Nanobody design against a DUF7660 domain-containing protein

The target was a DUF7660 domain-containing protein from Chitinibacteraceae.

Target sequence, possibly one domain of the protein: MTTEAQTGSAPVGTLYELLQNVTDATSFLIFAHALQQDHAQRGEHWSAQNIADYLAAALDWADSTHLGKTQGLNDAPPWKRFAMFLYYGRSYP

Starting nanobody, numbered sequentially along the chain: QVQLQESGGGLVQAGGSLRLSCAASGYTFSIAFMGWYRQAPGKEREFVAAILRTGGAAYADSVKGRFTISRDNAKNTVYLQMNSLKPEDTAVYYCAAYTSGYNPREYWGQGTQVTVSS

Folding the sequences together gives this model.
């Protein structure tokens, strides 16, 4: 049973939880597949509607937060920071 | 196109064990990963465990060390071994499969109830 994510700014449970669980290549790929699925189901709700906007959003997050350092990710596994980059490509700020 | 059937749920005492199964049928060659999610009454669905087609597995922090996901490629079946069960593990457990490609699909089973009594 698949349910639509909560509307507004709150993270959806499954996608965001998978993001928070990223620690290695395996959990990164699981997250990446879930992100693709989120686009397939809810992509009209993403702020980014093309690859240029997606990359711009991801890079804006990376530049403004120093790849998540300002969000406490400096000591996180690199895979988590890469996953956050992909996540914010859909919508940022 | 992909059908998922869960089994193995039930009532168990705290500290006990259960083994869930999820059999996939249909066009399973496109499945990128399969996993387990759970939903307790009044709560949002949450991730439990997943296994990639290539065999790598990932777990939610709340179940690491207690739950093990595995697969039987010959049967297109994924298992969740749940040990040291706690009342907090009480939920409906759903199997999910995610396909790859340009038009990925998400498939869900009907769910199986797990109830852990104190």
């Amino acid at each position: 049973m698949t349910t639509e994510a909560q509307t507004g700014s709150a993270p959806v449970g499954t996608l965001y939880e998978l993001l928070q669980n990223v620690t290695d290549a395996t959990s990164f790929l699981i997250f990446a597949h879930a992100l693709q699925q989120d686009h397939a189901q809810r992509g009209e709700h993403w702020s980014a509607q093309n690859i240029a906007d997606y990359l711009a959003a991801a890079l804006d997050w990376a530049d403004s937060t120093h790849l998540g350092k300002t969000q406490g990710l400096n000591d996180a596994p690199p895979w988590k920071r890469f996953a956050m980059f992909l996540y914010y490509g859909r919508s940022y700020p | 196109q992909v059908q998922l059937q869960e089994s193995g749920g039930g009532l168990v005492q705290a500290g006990g064990s259960l083994r869930l199964s999820c059999a996939a049928s249909g066009y399973t060659f496109s499945i990128a990963f399969m996993g387990w999610y759970r939903q307790a009454p009044g709560k949002e669905r949450e991730f439990v465990a997943a296994i990639l087609r290539t065999g790598g597995a990932a777990y939610a922090d709340s179940v690491k060390g207690r739950f093990t996901i595995s697969r039987d490629n010959a049967k297109n079946t994924v298992y969740l071994q749940m040990n040291s069960l706690k009342p907090e593990d009480t939920a409906v457990y759903y199997c999910a499969a995610y396909t790859s490609g340009y038009n990925p699909r998400e498939y869900w089973g009907q769910g199986t109830q797990v109830t852990v009594s104190s």

All structures and binding effects here were predicted, and none were measured.

Trial 1. E106W replaced a CDR3 glutamate that lay against target Q37 and hydrogen-bonded to target Q41. Put simply, the variant was predicted to hold the target less tightly. It could not be placed reliably, so its contacts offered no explanation. The starting nanobody remained the working design, the best so far and the basis for the next mutation.

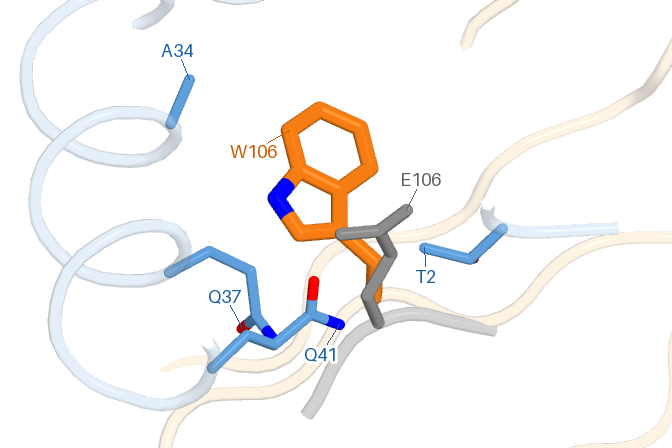
E106W overlaid on the earlier pose near target T2, A34, Q37 and Q41, with the old side chain gray, the new one orange and target residues blue. Only one of the repeated predictions is pictured each time, with dashes for its possible hydrogen bonds; a bond that most other predictions lack is treated as absent in the text.

Trial 2. Y59V changed a CDR2 tyrosine that only grazed target N21. It made predicted binding about the same and was not kept. The valine had no consistent contact, and the pose shifted: binder F47 reached target N21, while binder R105 lost its backbone hydrogen bond to target Q37. The tyrosine ring probably contributed little.

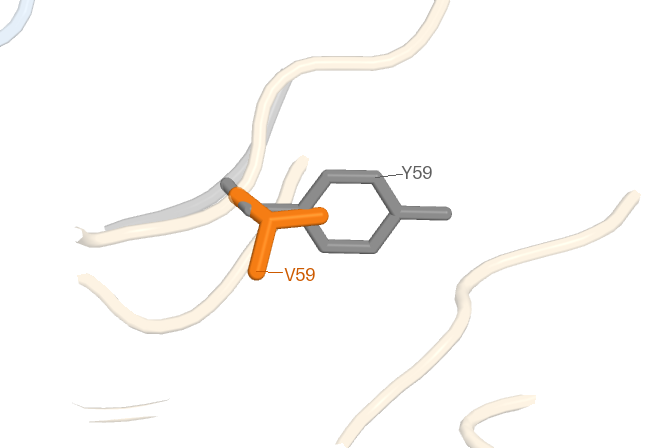
Close-up of Y59V, with no target residue near enough to draw.

Trial 3. Y59S put a small polar residue in place of the same tyrosine at the edge of target N21. In this model, the nanobody appeared no better or worse at binding, and Y59 stayed. Serine also just brushed target N21, again suggesting that this side chain mattered little.

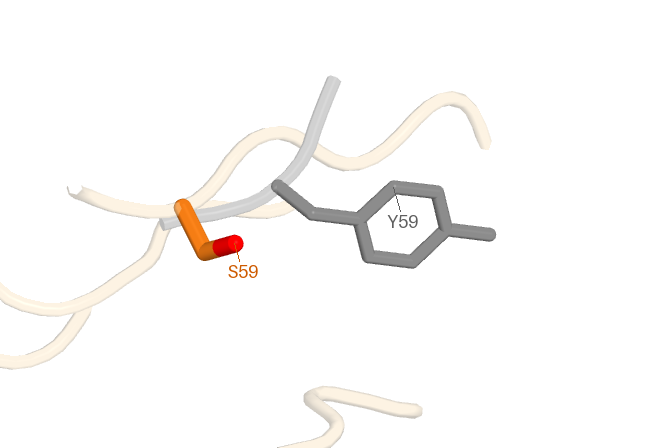
Close-up of Y59S, with no target residue in drawing range.

Trial 4. G101L added a side chain to a CDR3 glycine whose backbone hydrogen-bonded to target Q36. The variant was a weaker predicted binder than the working design and was dropped. Leucine lost the bond and hardly reached target Q36. Glycine may have allowed a backbone shape that larger residues adopt less easily.

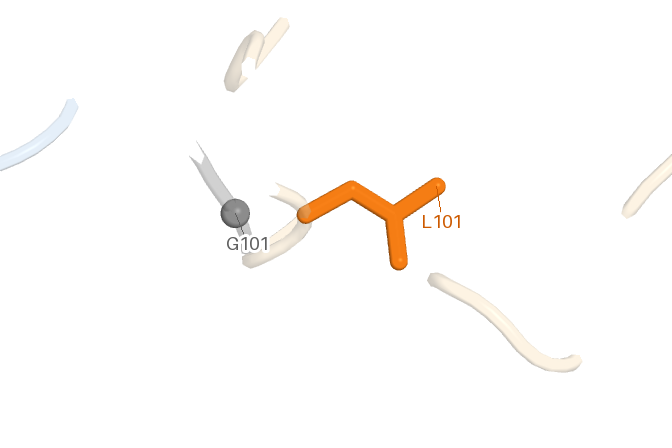
G101L, with the old binder overlaid on the new pose and no target residue close enough to show.

Trial 5. A50F+Y59N+G101T changed CDR2 A50, which sat against target I30, along with Y59 near target N21 and G101, bonded to target Q36. With these mutations, the nanobody ranked far below the working design in predicted binding, and none was retained. No dependable pose emerged. Crowding at target I30 and loss of the glycine were plausible causes, but could not be separated.

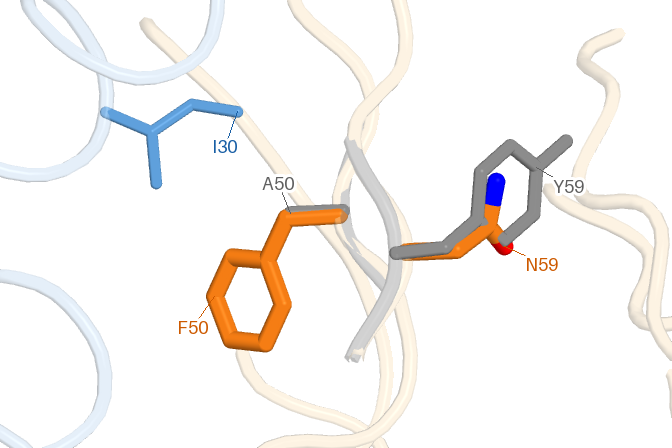
A50F and Y59N overlaid on the earlier pose beside target I30.

Trial 6. E106I exchanged the CDR3 glutamate touching target Q37 and Q41 for a branched hydrophobic residue. Predicted affinity was higher, and the variant became the working design. I106 gave up the bond to target Q41, but stayed against Q37, touched A10 and formed a backbone-to-backbone hydrogen bond with G8. Binder framework residues R45 and W108 also met target P11. The gain probably came from engaging the target's N-terminal loop, whose alanine and proline suit nonpolar neighbors.

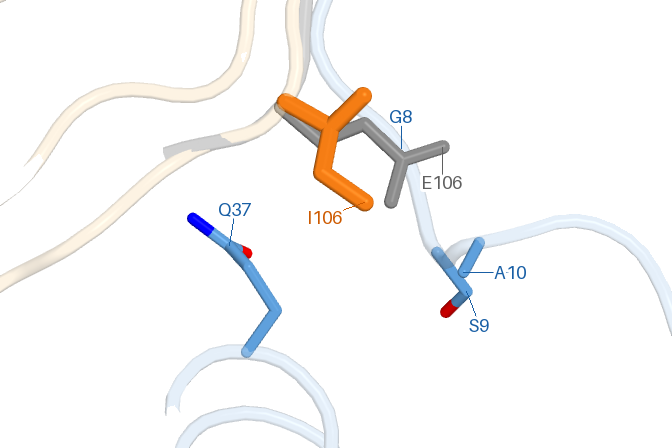
E106I among target G8, S9, A10 and Q37, with the old binder overlaid on the new pose.

Trial 7. A58Y enlarged a CDR2 alanine that rested against target S27. The variant was expected to bind much less tightly and was discarded. The model gave it no trustworthy placement. An alanine already touching a helix may leave too little room for an aromatic ring.

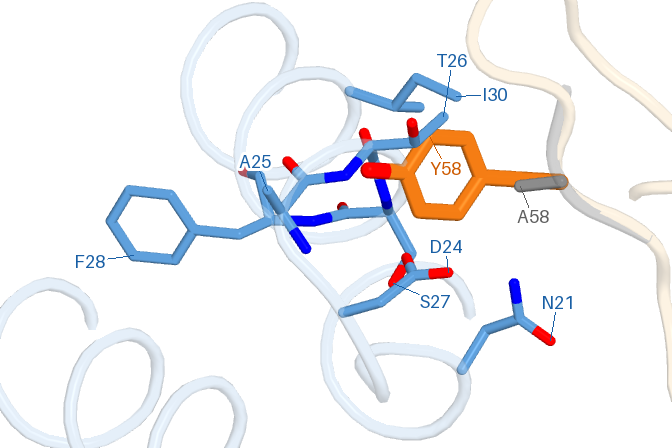
A58Y overlaid on the earlier pose near target N21, T26, S27 and I30.

Trial 8. I106F placed a ring at the CDR3 position that touched target A10 and Q37 and bonded to the backbone of G8. It made predicted binding weaker, so I106 stayed. F106 contacted target S9, A10, P11 and Q37, and binder Y107 reached target A5. However, the bond to target G8 disappeared, as did the backbone bond from binder R105 to target Q37. In this setting, wider contact apparently did not repay those losses.

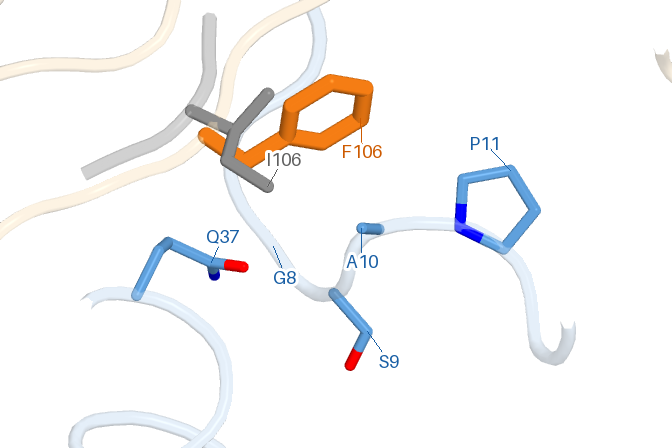
I106F beside target G8, S9, A10, P11 and Q37.

Trial 9. A57Y+Y59G+P104G altered CDR2 and CDR3. A57 had skimmed target T26, Y59 by now had a backbone hydrogen bond to target N21, and P104 lay against target Q36, Q37 and A40. In this model, the combination left the nanobody far worse at binding, and it was set aside. Y57 stayed marginal, G59 lost the bond, and G104 kept only faint contact with target Q37 and A40. Losing proline's surface and rigidity may have hurt, although no variant isolated that change.

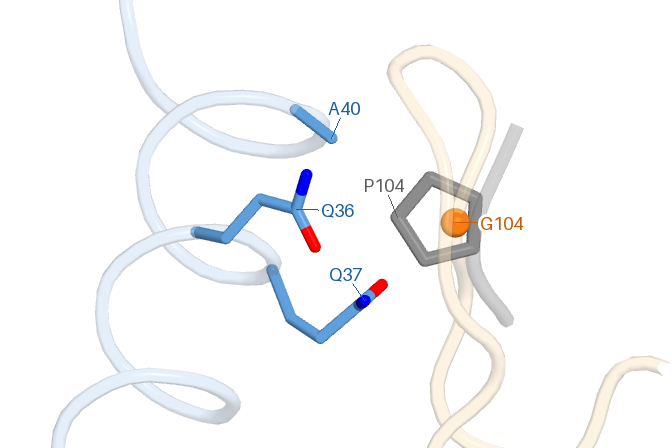
P104G next to target Q36, Q37 and A40.

Trial 10. F33V+P104H+I106S replaced CDR1 F33, which touched target I30 and H33, together with CDR3 P104, against target Q36, Q37 and A40, and I106, against target G8, A10 and Q37. The variant was a far weaker predicted binder and was not kept. The substituted residues lost contact with target I30, A40 and A10, respectively, and binder G101 lost its bond to target Q36. H104 hydrogen-bonded to the backbone of target Q36, and S106 to target G8 and Q37. These bonds seemingly could not replace the nonpolar contacts, but no single mutation could be blamed.

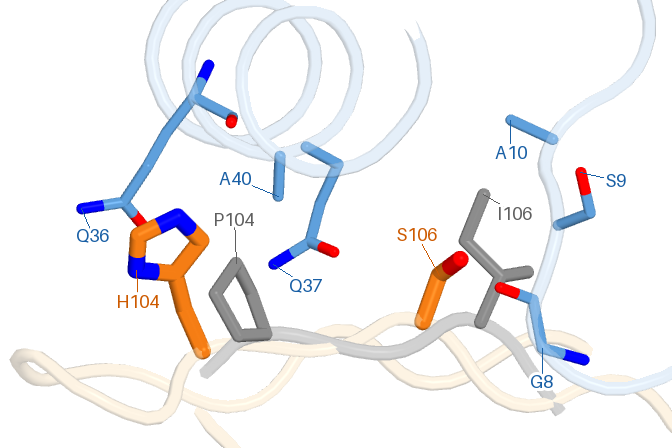
I106S and P104H with target G8, S9, A10, Q36, Q37 and A40.

Trial 11. F33V alone shortened the CDR1 side chain lying against target I30 and H33. With it, the nanobody ranked alongside the working design in predicted binding, and F33 was retained. Valine touched only target H33, which binder Y98 now also met, perhaps compensating. F33V by itself therefore did not explain the previous trial's drop.

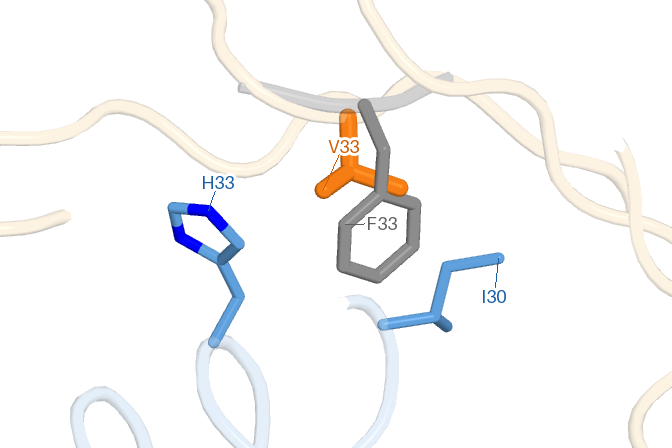
F33V near target I30 and H33.

Trial 12. F33L replaced the same ring beside target I30 and H33 with leucine. Predicted affinity was similar, and the working design stood. Leucine preserved both contacts, while binder Y98 reached target H33 and binder R105 reached target T7. An aliphatic side chain appeared to serve about as well as phenylalanine.

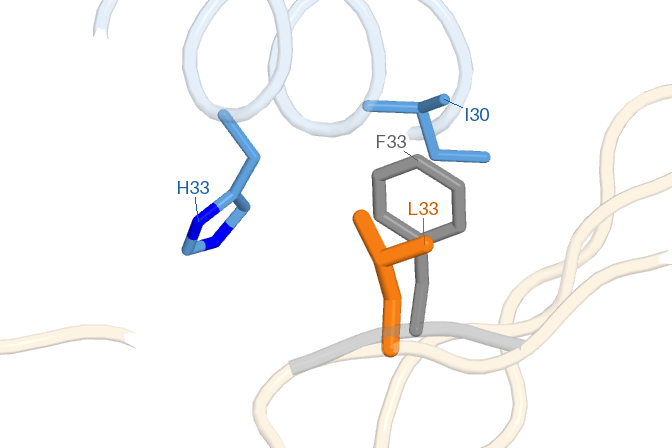
F33L alongside target I30 and H33.

Trial 13. F33W enlarged the CDR1 ring touching target I30 and H33. The variant was predicted to hold the target more tightly and became the working design. W33 kept both contacts and hydrogen-bonded to the backbone of target I30, while binder W108 gained a bond to the backbone of target G8. Tryptophan's ring NH, a donor that phenylalanine, leucine and valine lack, probably accounted for some of the gain.

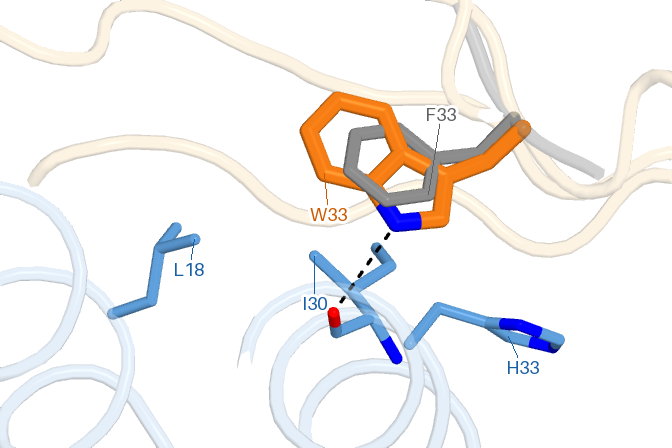
F33W with target L18, I30 and H33.

Trial 14. Y98L changed a CDR3 tyrosine that lay against target A34 and Q37. It made no clear difference to predicted binding and was not carried forward. Leucine kept those contacts and added target H33, but the pose moved, and binder T99 and R105 lost their backbone bonds to target Q37. The gains and losses may have cancelled.

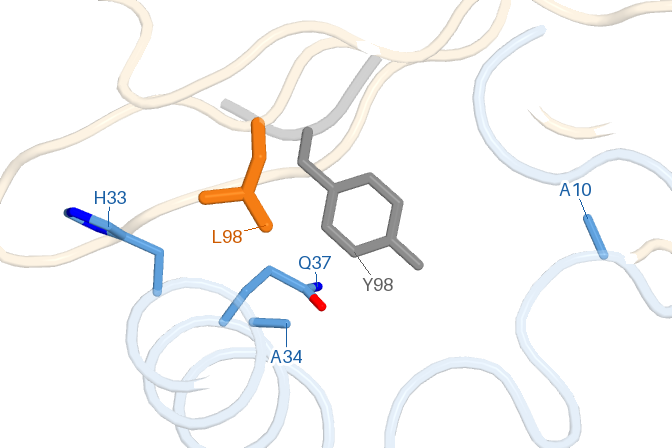
Y98L among target A10, H33, A34 and Q37.

Trial 15. I106W replaced the CDR3 isoleucine that bonded to target G8 and touched target A10 and Q37. In this model, it left the nanobody worse at binding, so I106 remained. W106 kept those interactions and added target S9 and P11, while binder Y37 reached target P11 and hydrogen-bonded to target T14. However, binder W33 lost its bond to target I30, and binder T99 its bond to target Q37. Binder Y98 left target A34 and bonded to the backbone of target H33. Accommodating the ring apparently disturbed neighboring contacts.

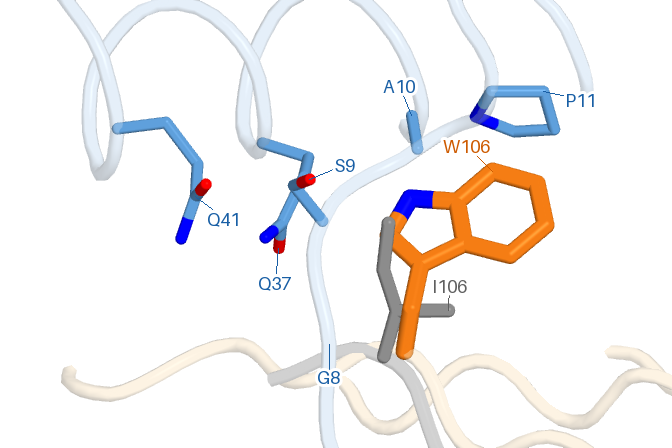
I106W near target G8, S9, A10, P11, Q37 and Q41.

Trial 16. Y98L+S100G+I106W combined changes in CDR3. Y98 had touched target A34 and Q37, S100 had grazed target H33 and Q36, and I106 had contacted target G8, A10 and Q37. The variant was a stronger predicted binder and became the working design. L98 lay against target H33, A34 and Q37, while G100 remained peripheral. W106 kept the backbone bond to target G8, spanned S9, A10, P11 and T14, and both touched and hydrogen-bonded to Q37. Binder Y37 again engaged target P11 and T14, and this time W33 kept its bond to target I30. Binder T99 and R105 lost their bonds to target Q37, and W108 its bond to target G8. Smaller residues at 98 and 100 may have helped the loop accommodate tryptophan. S100G was never tried alone, so the credit belonged to the combination.

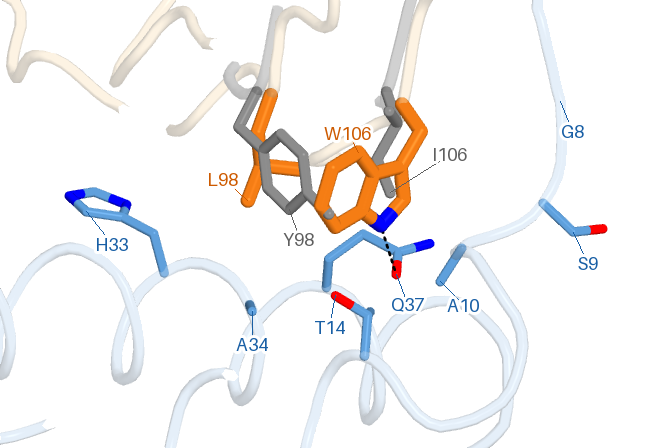
I106W and Y98L with target G8, S9, A10, T14, H33, A34 and Q37.

The best design came from trial 16 and differed from the start by F33W+Y98L+S100G+E106W. Its predicted binding was far better than the starting nanobody's, and its interface was modelled with confidence.

Final sequence: QVQLQESGGGLVQAGGSLRLSCAASGYTFSIAWMGWYRQAPGKEREFVAAILRTGGAAYADSVKGRFTISRDNAKNTVYLQMNSLKPEDTAVYYCAALTGGYNPRWYWGQGTQVTVSS

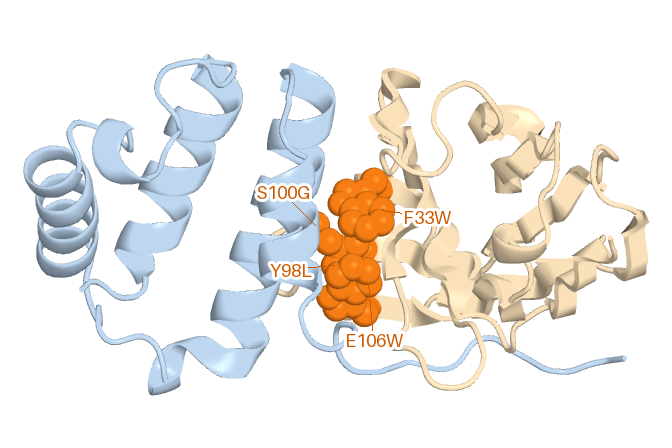
The final complex, with the target pale blue, the binder pale orange and side chains that differ from the start as orange spheres.

The predictions favored a binder that gripped both the target helix spanning T26 to A40 and the target's N-terminal loop. Along the helix, binder position 33 did best as tryptophan, combining nonpolar contact with a bond to the backbone of target I30. Binder A32, A50, L52, A58, L98, G101 and P104 lined the same helix. Framework residues contributed too: binder Y37, R45 and W108 met target P11, and binder F47 lay against target E17 and L18.

Binder position 106 bridged the helix and the loop, and the predictions favored a hydrophobic residue matched to its neighbors. Isoleucine suited the original CDR3, while tryptophan helped only alongside L98 and G100. They argued against an aromatic residue introduced alone at 106, and against bulk at binder 58 or 101. Keeping A50 and P104 looked prudent, though that evidence came only from combined mutations. Swapping the side chain at binder 59 offered no predicted gain.